# Mutating a nanobody against the Cwc22 MIF4G domain

The target is the MIF4G domain of pre-mRNA-splicing factor Cwc22 from Neurospora crassa.

Target sequence: KKSVNGLVNKVNTANIKFVVPELFGENLIRGRGLFCQSLLKAQHASLPFTPIYACLAAICNTKLPQVGELLVKRLVLRFRKAFKRNDKAVCLSSTMFIAHLVNNQVVHEMIAAQILLLLLAKPTDDSVEIAVGLMREVGLFLEEMSPAIAHAVFDQFRNILHEADIDRRTQYMIEVLFQVRKDK

Starting nanobody, numbered sequentially along the chain: QVQLQESGGGLVQPGGSLRLSCAASGFTSDLGILSWVRQAPGEGREWVSDISLSTGRTFYADSVKGRFTIARDNVKNTLYLLMDSLKSDDTAVYYCARLDLRNADDLDDYDHWGQGTQVTVSS

A model of the two together, with the target as the first chain:
């Protein structure tokens, strides 16, 4: 339990291949709650490391699907609670983690589509910012795997550009997102 | 090279009108903002208005909304600020500025500035 937390907190791109075998030396099926708790805490504390934490989760998920299932369930719940109470920071961190879990195929890309539709249904400056951030991380995967969904999401962003009451900063975030799409 | 050159400033009575021009060239990207920013004597810089290079959407500071109009002529590569119902508070040096949205950290992190044109509203 303390060694699982220690392994999660020390992981980086250079040592992940050594951390994984040590982690499988622990009983991860029984300890999956602690592992997921450690990942969620570490990711929230250091958002730029999200791809590393998602990669670690994906490797564990290949042998122990129960770990990935629990992590996704907890993330979705965390996002839903944060969205309901307008906690932007937790919305940003949880959707970022979900994006990288989708990119690593721990969870189906439909979850990202559902979150995007929720965020863009009644657009606000905060919900648009969260949606732009999610789309920047998962958009290439969506374009490749579900192009019809990606098209629908970008159509909604285009509608928001022309019709929604959003501030100047939010407007320009969407414009940058379209340029990032063009460059890919 | 991005090049910005303002013109059209001058002395005008309260209630009067002016049109500022900014010759703008040398952009390497269609992603960005062209802005009017003003600075009154002894004051900090105040954002006035901007226009998106990619969408043409415009925004205005509350202090000028309804009185000023920003417009862009893409053929001439010229940015305009049409200033109506001028007040003494509008007295300032007016700068044309460019923000490259790809490289900017903030919406006021302009990477190129013109020399400025003086607008004086005085009776």
């Amino acid at each position: 339990k303390k060694s699982v937390n220690g392994l999660v907190n020390k992981v980086n791109t250079a040592n992940i291949k050594f951390v994984v075998p040590e982690l499988f030396g622990e009983n991860l099926i029984r300890g999956r709650g602690l592992f997921c708790q450690s990942l969620l805490k570490a990711q929230h504390a250091s958002l730029p490391f999200t791809p590393i934490y998602a990669c670690l989760a994906a490797i564990c998920n290949t042998k122990l699907p129960q770990v990935g299932e629990l992590l996704v369930k907890r993330l979705v719940l965390r996002f839903r609670k944060a969205f309901k109470r307008n906690d932007k920071a937790v919305c940003l961190s949880s959707t970022m983690f979900i994006a990288h879990l989708v990119n690593n195929q721990v969870v189906h890309e439909m979850i990202a589509a559902q979150i995007l539709l929720l965020l863009l249904a009644k657009p606000t400056d905060d919900s648009v910012e969260i949606a732009v951030g999610l789309m920047r991380e998962v958009g290439l995967f969506l374009e490749e795997m579900s192009p019809a969904i990606a098209h629908a999401v970008f159509d909604q962003f285009r509608n928001i550009l022309h019709e929604a009451d959003i501030d100047r900063r939010t407007q320009y975030m969407i414009e940058v997102l379209f340029q990032v799409r063009k460059d890919k | 090279q991005v090049q910005l050159q303002e013109s059209g400033g001058g002395l005008v009575q309260p209630g009067g009108s002016l049109r500022l021009s900014c010759a703008a060239s040398g952009f390497t990207s269609d992603l960005g903002i062209l802005s009017w920013v003003r600075q009154a004597p002894g004051e900090g810089r105040e954002w006035v208005s901007d226009i998106s290079l990619s969408t043409g959407r415009t925004f205005y500071a509350d202090s000028v909304k309804g009185r000023f109009t920003i417009a862009r002529d893409n053929v001439k590569n010229t940015l305009y600020l049409l200033m109506d119902s001028l007040k003494s508070d509008d007295t300032a040096v007016y700068y044309c500025a460019r923000l490259d949205l790809r490289n900017a950290d903030d919406l006021d992190d302009y990477d190129h500035w013109g020399q400025g044109t003086q607008v004086t509203v005085s009776s």

All structures and outcomes described here are computed predictions, and none has been measured in an experiment.

## 1. Candidate N103D

Carrying N103D, the binder forms an interaction with the target that is predicted to roughly match that of the starting design. N103, in the binder's CDR3 loop, has no stable contact with the target, which may be why a negative charge there matters little. The variant cannot be placed reliably on the target, so the contacts of the aspartate are unknown. The starting design remains the current lead.

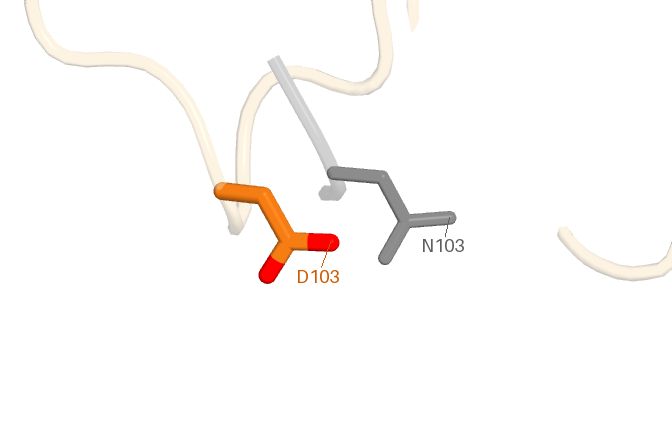
Close-up of N103D, with the old side chain in gray and the new one in orange; target residues, blue in these close-ups, are too distant to appear here. In every panel, a dashed line is a polar contact in that particular model; the description keeps to bonds found in a majority of the models.

## 2. Candidate F59S

In terms of predicted binding, F59S is a step backward from the current lead. The ring of F59, in CDR2, rests against target residues R168, Q171 and Y172. Serine is too small and polar to cover the same surface. Although the variant's pose is uncertain, lost packing is the likely cause, and phenylalanine is retained.

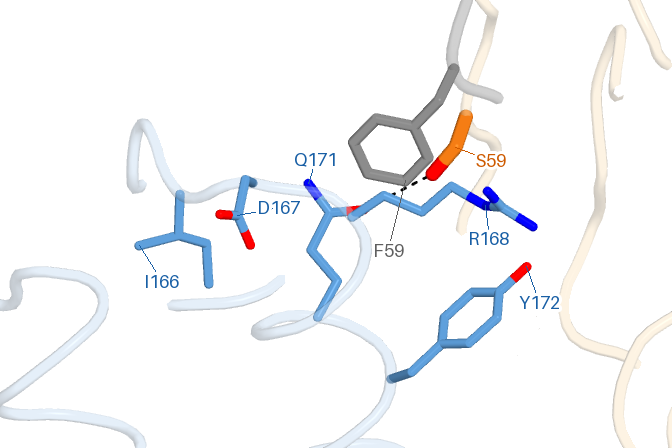
F59S beside target residues I166, D167, R168, Q171 and Y172.

## 3. Candidate L31F/L107P

The L31F/L107P variant is predicted to bind the target less tightly than the current lead. In the lead, L31 of CDR1 lies against target Q179, and L107 of CDR3 against target R168, R169 and Y172. Phenylalanine adds bulk, while proline shortens the side chain and constrains the backbone. No dependable pose emerges, and the loss cannot be assigned to either mutation. The pair is set aside.

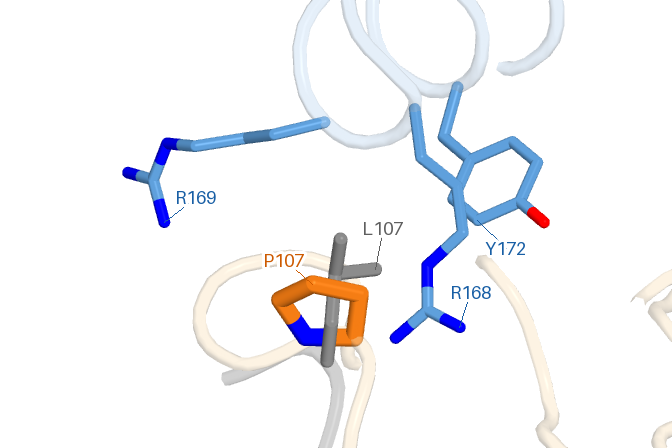
L107P beside target residues R168, R169 and Y172.

## 4. Candidate G32D/I33Y/R102E

If G32D/I33Y/R102E is applied to the current lead, binding is expected to go down. In the lead's CDR1, G32 makes no lasting contact and I33 leans on target Y172. In CDR3, R102 lies along target Q179 and forms a salt bridge with target D183.

Glutamate at 102 would bring like charges together, which is a plausible penalty. The larger CDR1 side chains may also interfere, however, and the variant's placement is too doubtful to decide. The lead is unchanged.

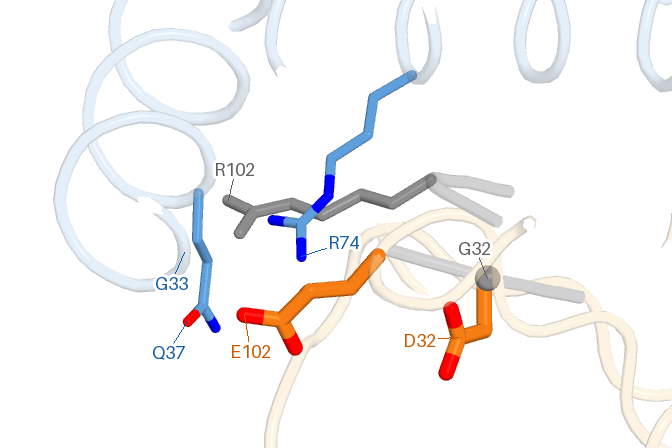
R102E and G32D, with the old binder laid onto the new pose, near target residues G33, Q37 and R74.

## 5. Candidate I33Y

With I33Y introduced alone, the binder's predicted affinity falls below that of the current lead. A compact, branched side chain against target Y172 gives way to a longer aromatic one, and the binder no longer settles into a convincing position. The space beside Y172 probably suits isoleucine better. This mutation could thus account for some of the loss in candidate 4, and it is not kept.

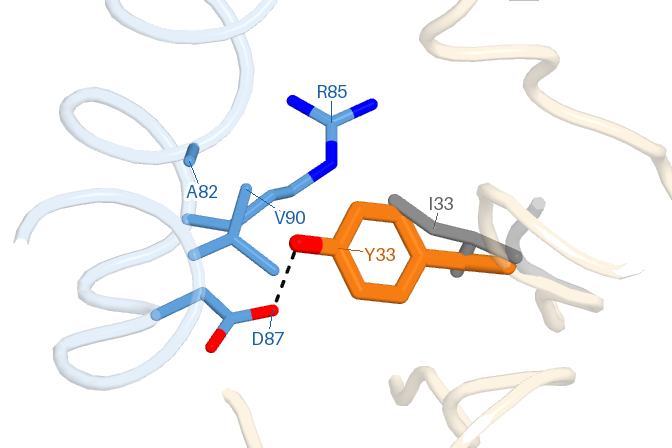
I33Y, with the old binder laid onto the new pose, near target residues A82, R85, D87 and V90.

## 6. Candidate D50E/R102Y/L107Y

Carrying D50E/R102Y/L107Y, the binder forms a weaker predicted interaction than the current lead does. D50, in CDR2, nestles against the target, making a salt bridge with R168 and a hydrogen bond with Y172. Glutamate keeps the charge, but its extra methylene may spoil that geometry.

In CDR3, tyrosine at 102 cannot reproduce the salt bridge to target D183, and tyrosine at 107 may crowd target R168, R169 and Y172. Without a trustworthy pose, these remain possibilities. The candidate is dropped.

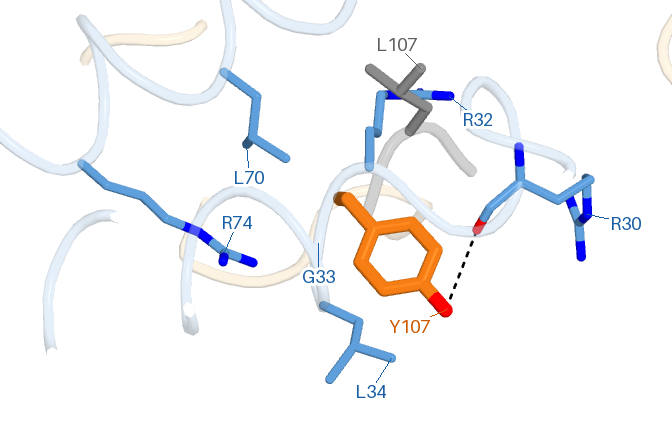
L107Y, with the old binder laid onto the new pose, near target residues including R30, R32, L34 and R74.

## 7. Candidate L31F/A104P/D109N

In terms of computed binding, L31F/A104P/D109N is a step down from the current lead. Of the residues replaced, only L31 consistently touches the target, at Q179. A104 and D109 belong to CDR3, where adding a proline or removing a charge could alter the loop's shape. The variant has no well-defined pose, and the contacts do not explain the loss. The starting design stays in the lead.

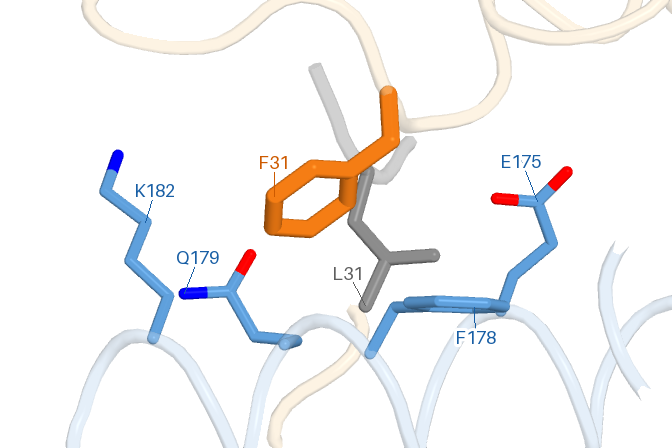
L31F, with the old binder laid onto the new pose, near target residues E175, F178, Q179 and K182.

## 8. Candidate T55S

The T55S variant is predicted to bind slightly more tightly than the current lead. T55, in CDR2, both presses against target E175 and hydrogen-bonds to it. Serine lacks the methyl group and loses the packing, but its hydroxyl preserves the hydrogen bond.

Elsewhere, binder R57 stops packing against target Q171, and binder R102 against target Q179. Since contacts are only lost, they offer no clear reason for the small gain. The T55S variant becomes the current lead.

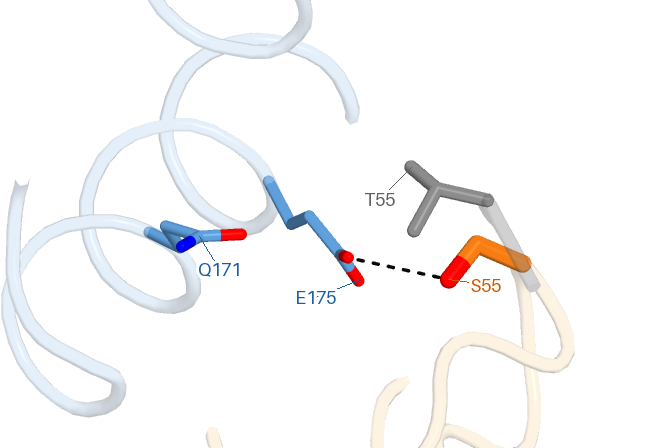
T55S beside target residues Q171 and E175.

## 9. Candidate D106K

If D106K is applied to the current lead, binding is expected to weaken. D106, in CDR3, only grazes target R169, but charges act beyond the range of direct contact. Lysine may turn a mild attraction to that arginine into repulsion, although the variant's position is too uncertain to confirm it. The mutation is not carried forward.

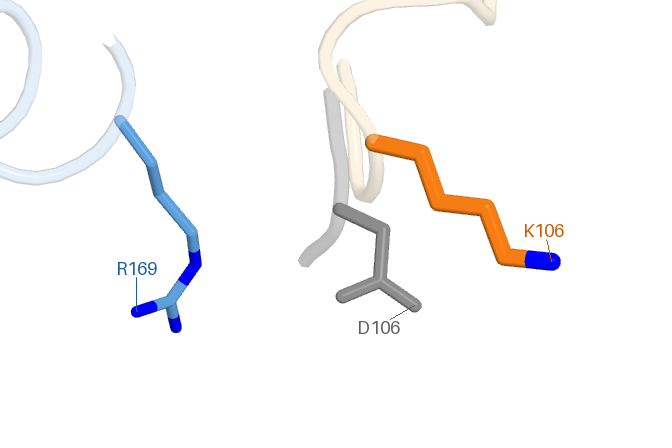
D106K beside target residue R169.

## 10. Candidate I33Y/L101F/L107F

With I33Y/L101F/L107F introduced, predicted affinity falls far below that of the current lead. In the lead, I33 of CDR1 and L101 and L107 of CDR3 all gather around target Y172, with L107 also reaching target R168 and R169. Each becomes a larger aromatic residue, and no credible pose results. Overcrowding around Y172 is a reasonable inference, consistent with I33Y alone, but the share of each mutation is unknown. The lead stands.

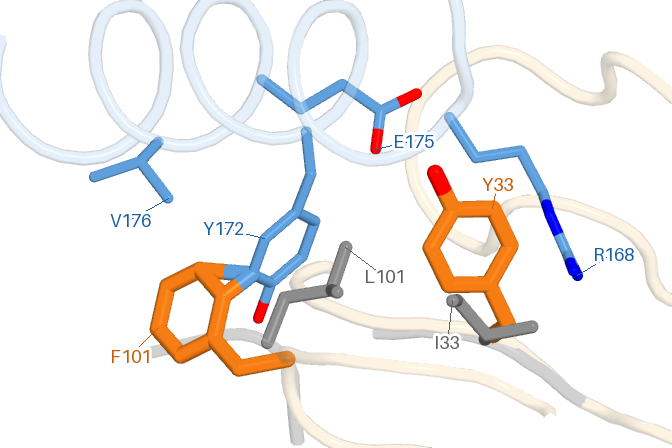
L101F and I33Y, with the old binder laid onto the new pose, near target residues R168, Y172, E175 and V176.

## 11. Candidate R57Y/L107Y

Carrying R57Y/L107Y, the binder forms an interaction predicted to be much weaker than that of the current lead. In the lead, R57 of CDR2 hydrogen-bonds to target Q171 and forms a salt bridge with target E175. Tyrosine there gives up the charge pairing, while L107Y again puts a large ring where leucine fits against target R168, R169 and Y172. Either or both may be responsible, and the variant cannot be positioned with confidence. Neither mutation is kept.

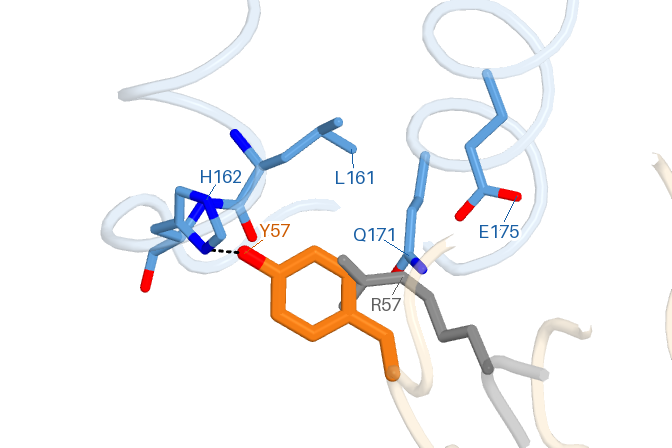
R57Y beside target residues L161, H162, Q171 and E175.

## 12. Candidate D100N/N103D/L107P

In terms of predicted binding, D100N/N103D/L107P is an improvement over the current lead. All three mutations lie in CDR3, and the binder shifts on the target. Positions 100 and 103, previously without stable contacts, now hydrogen-bond through their backbones to target Y172. P107 stays against Y172 but gives up the leucine's packing with target R168 and R169.

The shift also draws in CDR1. Binder S29 gains a hydrogen bond to target K182, while L31 and I33 gain packing against target F178 and E175, respectively. In exchange, binder D50 loses its contacts with target Y172, and S55 its hydrogen bond to target E175.

N103D alone is neutral in candidate 1, and L107P is part of a loss in candidate 3, so the benefit probably depends on context. Moving a negative charge and adding a proline may together shape the loop around Y172. This candidate becomes the current lead.

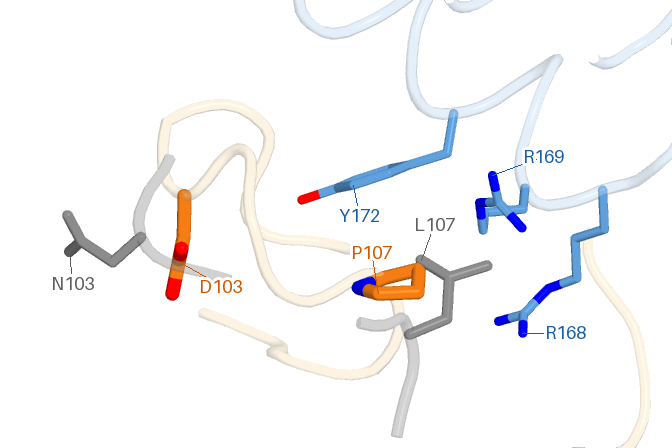
L107P and N103D beside target residues R168, R169 and Y172.

## 13. Candidate S55I/D103N/A104P

The S55I/D103N/A104P variant is predicted to bind about as tightly as the current lead. In the shifted pose, binder S55 sits against target L161 and H162, and isoleucine does the same. N103 preserves the backbone hydrogen bond to target Y172, as suits a contact that does not use the side chain. Binder A104 merely brushes target R136, Y172 and V176, whereas proline packs against R136. With the contacts largely conserved and no net gain, the lead is unchanged.

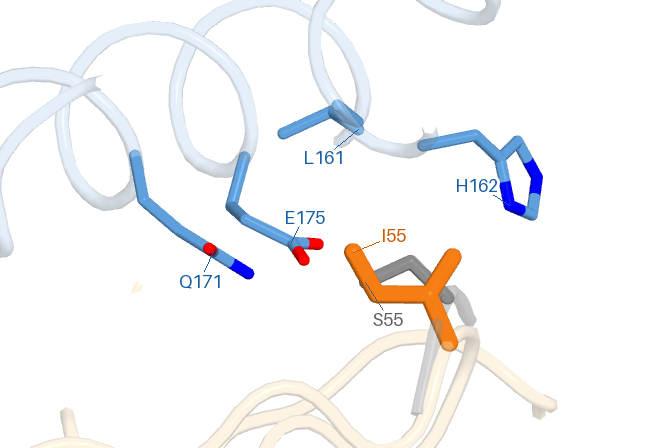
S55I beside target residues L161, H162, Q171 and E175.

## 14. Candidate I33P/D106I

If I33P/D106I is applied to the current lead, binding is expected to go down. The binder adopts a different pose. Proline at 33 still meets target Y172 but loses the isoleucine's packing against target E175. Binder D106 makes a backbone hydrogen bond to Y172 in the lead, whereas I106 finds no lasting partner. Either mutation could distort its loop, and their effects cannot be separated. Both are discarded.

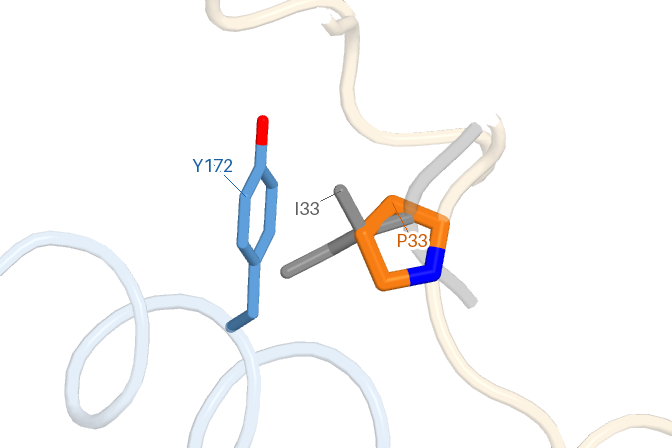
I33P, with the old binder laid onto the new pose, near target residue Y172.

## 15. Candidate L31F/D106N

With L31F/D106N introduced, predicted affinity rises above that of the current lead. F31 lies against target F178, Q179 and K182, as the leucine does, but offers them a broader, aromatic surface. Nearby, binder T28 gains a hydrogen bond to target K182, and the backbone of binder G32 gains one to target E175. In CDR3, N106 only skims target Y172, losing the backbone hydrogen bond, and binder D108 loses a salt bridge with target R168.

The gains cluster in CDR1, but neither mutation is tested alone. L31F also appears in the unsuccessful candidates 3 and 7, so its value may depend on the shifted pose or on the accompanying mutations. This candidate becomes the current lead.

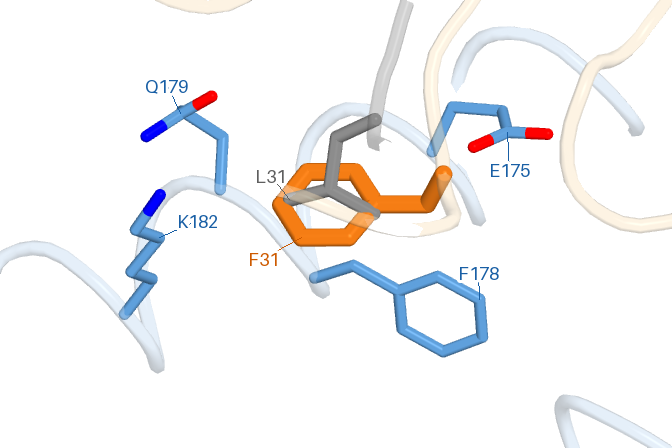
L31F beside target residues E175, F178, Q179 and K182.

## The resulting design

Candidate 15 is the best design overall and carries L31F/T55S/D100N/N103D/D106N/L107P. Its predicted binding is far better than that of the starting nanobody, although its interface is modelled with only moderate confidence.

Final sequence: QVQLQESGGGLVQPGGSLRLSCAASGFTSDFGILSWVRQAPGEGREWVSDISLSSGRTFYADSVKGRFTIARDNVKNTLYLLMDSLKSDDTAVYYCARLNLRDADNPDDYDHWGQGTQVTVSS

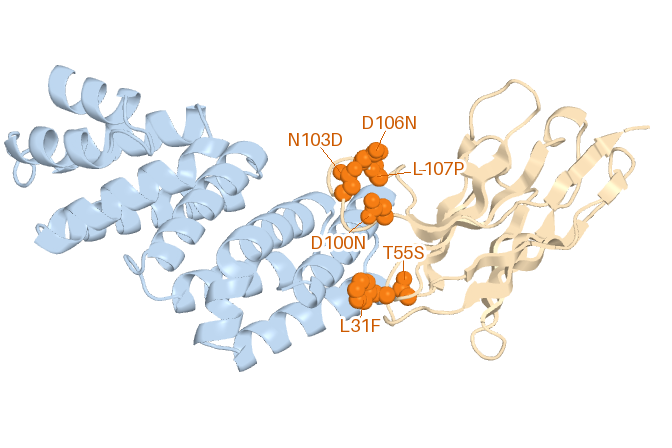
The whole final complex, with the target in pale blue, the binder in pale orange and the side chains that differ from the start as orange spheres.

## What the target wants from a binder

The predictions favor a binder that covers the target's helical surface from R168 to D183, centered on Y172 and E175. Target Y172 is best surrounded by nonaromatic, hydrophobic side chains, here binder I33, L99, L101 and P107, with a backbone hydrogen bond from position 103, where aspartate or asparagine serves. Target E175 takes hydrogen bonds from the small polar binder residues S52 and S54 and from the backbone of G32.

Aromatic residues and complementary charges are favored to either side of this center. At one end, binder W47 and F59 lie against target R168, which pairs with binder D50. At the other, binder F31 covers target F178, Q179 and K182, the binder's T28 and S29 hydrogen-bond to that lysine, and its R102 pairs with target D183. Binder R57 supplies a long hydrogen-bond donor to the target backbone at L161 and A164, while binder positions 55 and 104 appear more tolerant in the shifted pose.

The predictions argue most directly against serine at binder position 59, tyrosine at 33 and lysine at 106. On the less certain evidence of combined mutations, they also disfavor aromatic rings at 101 and 107 and the replacement of D50, R57 or R102.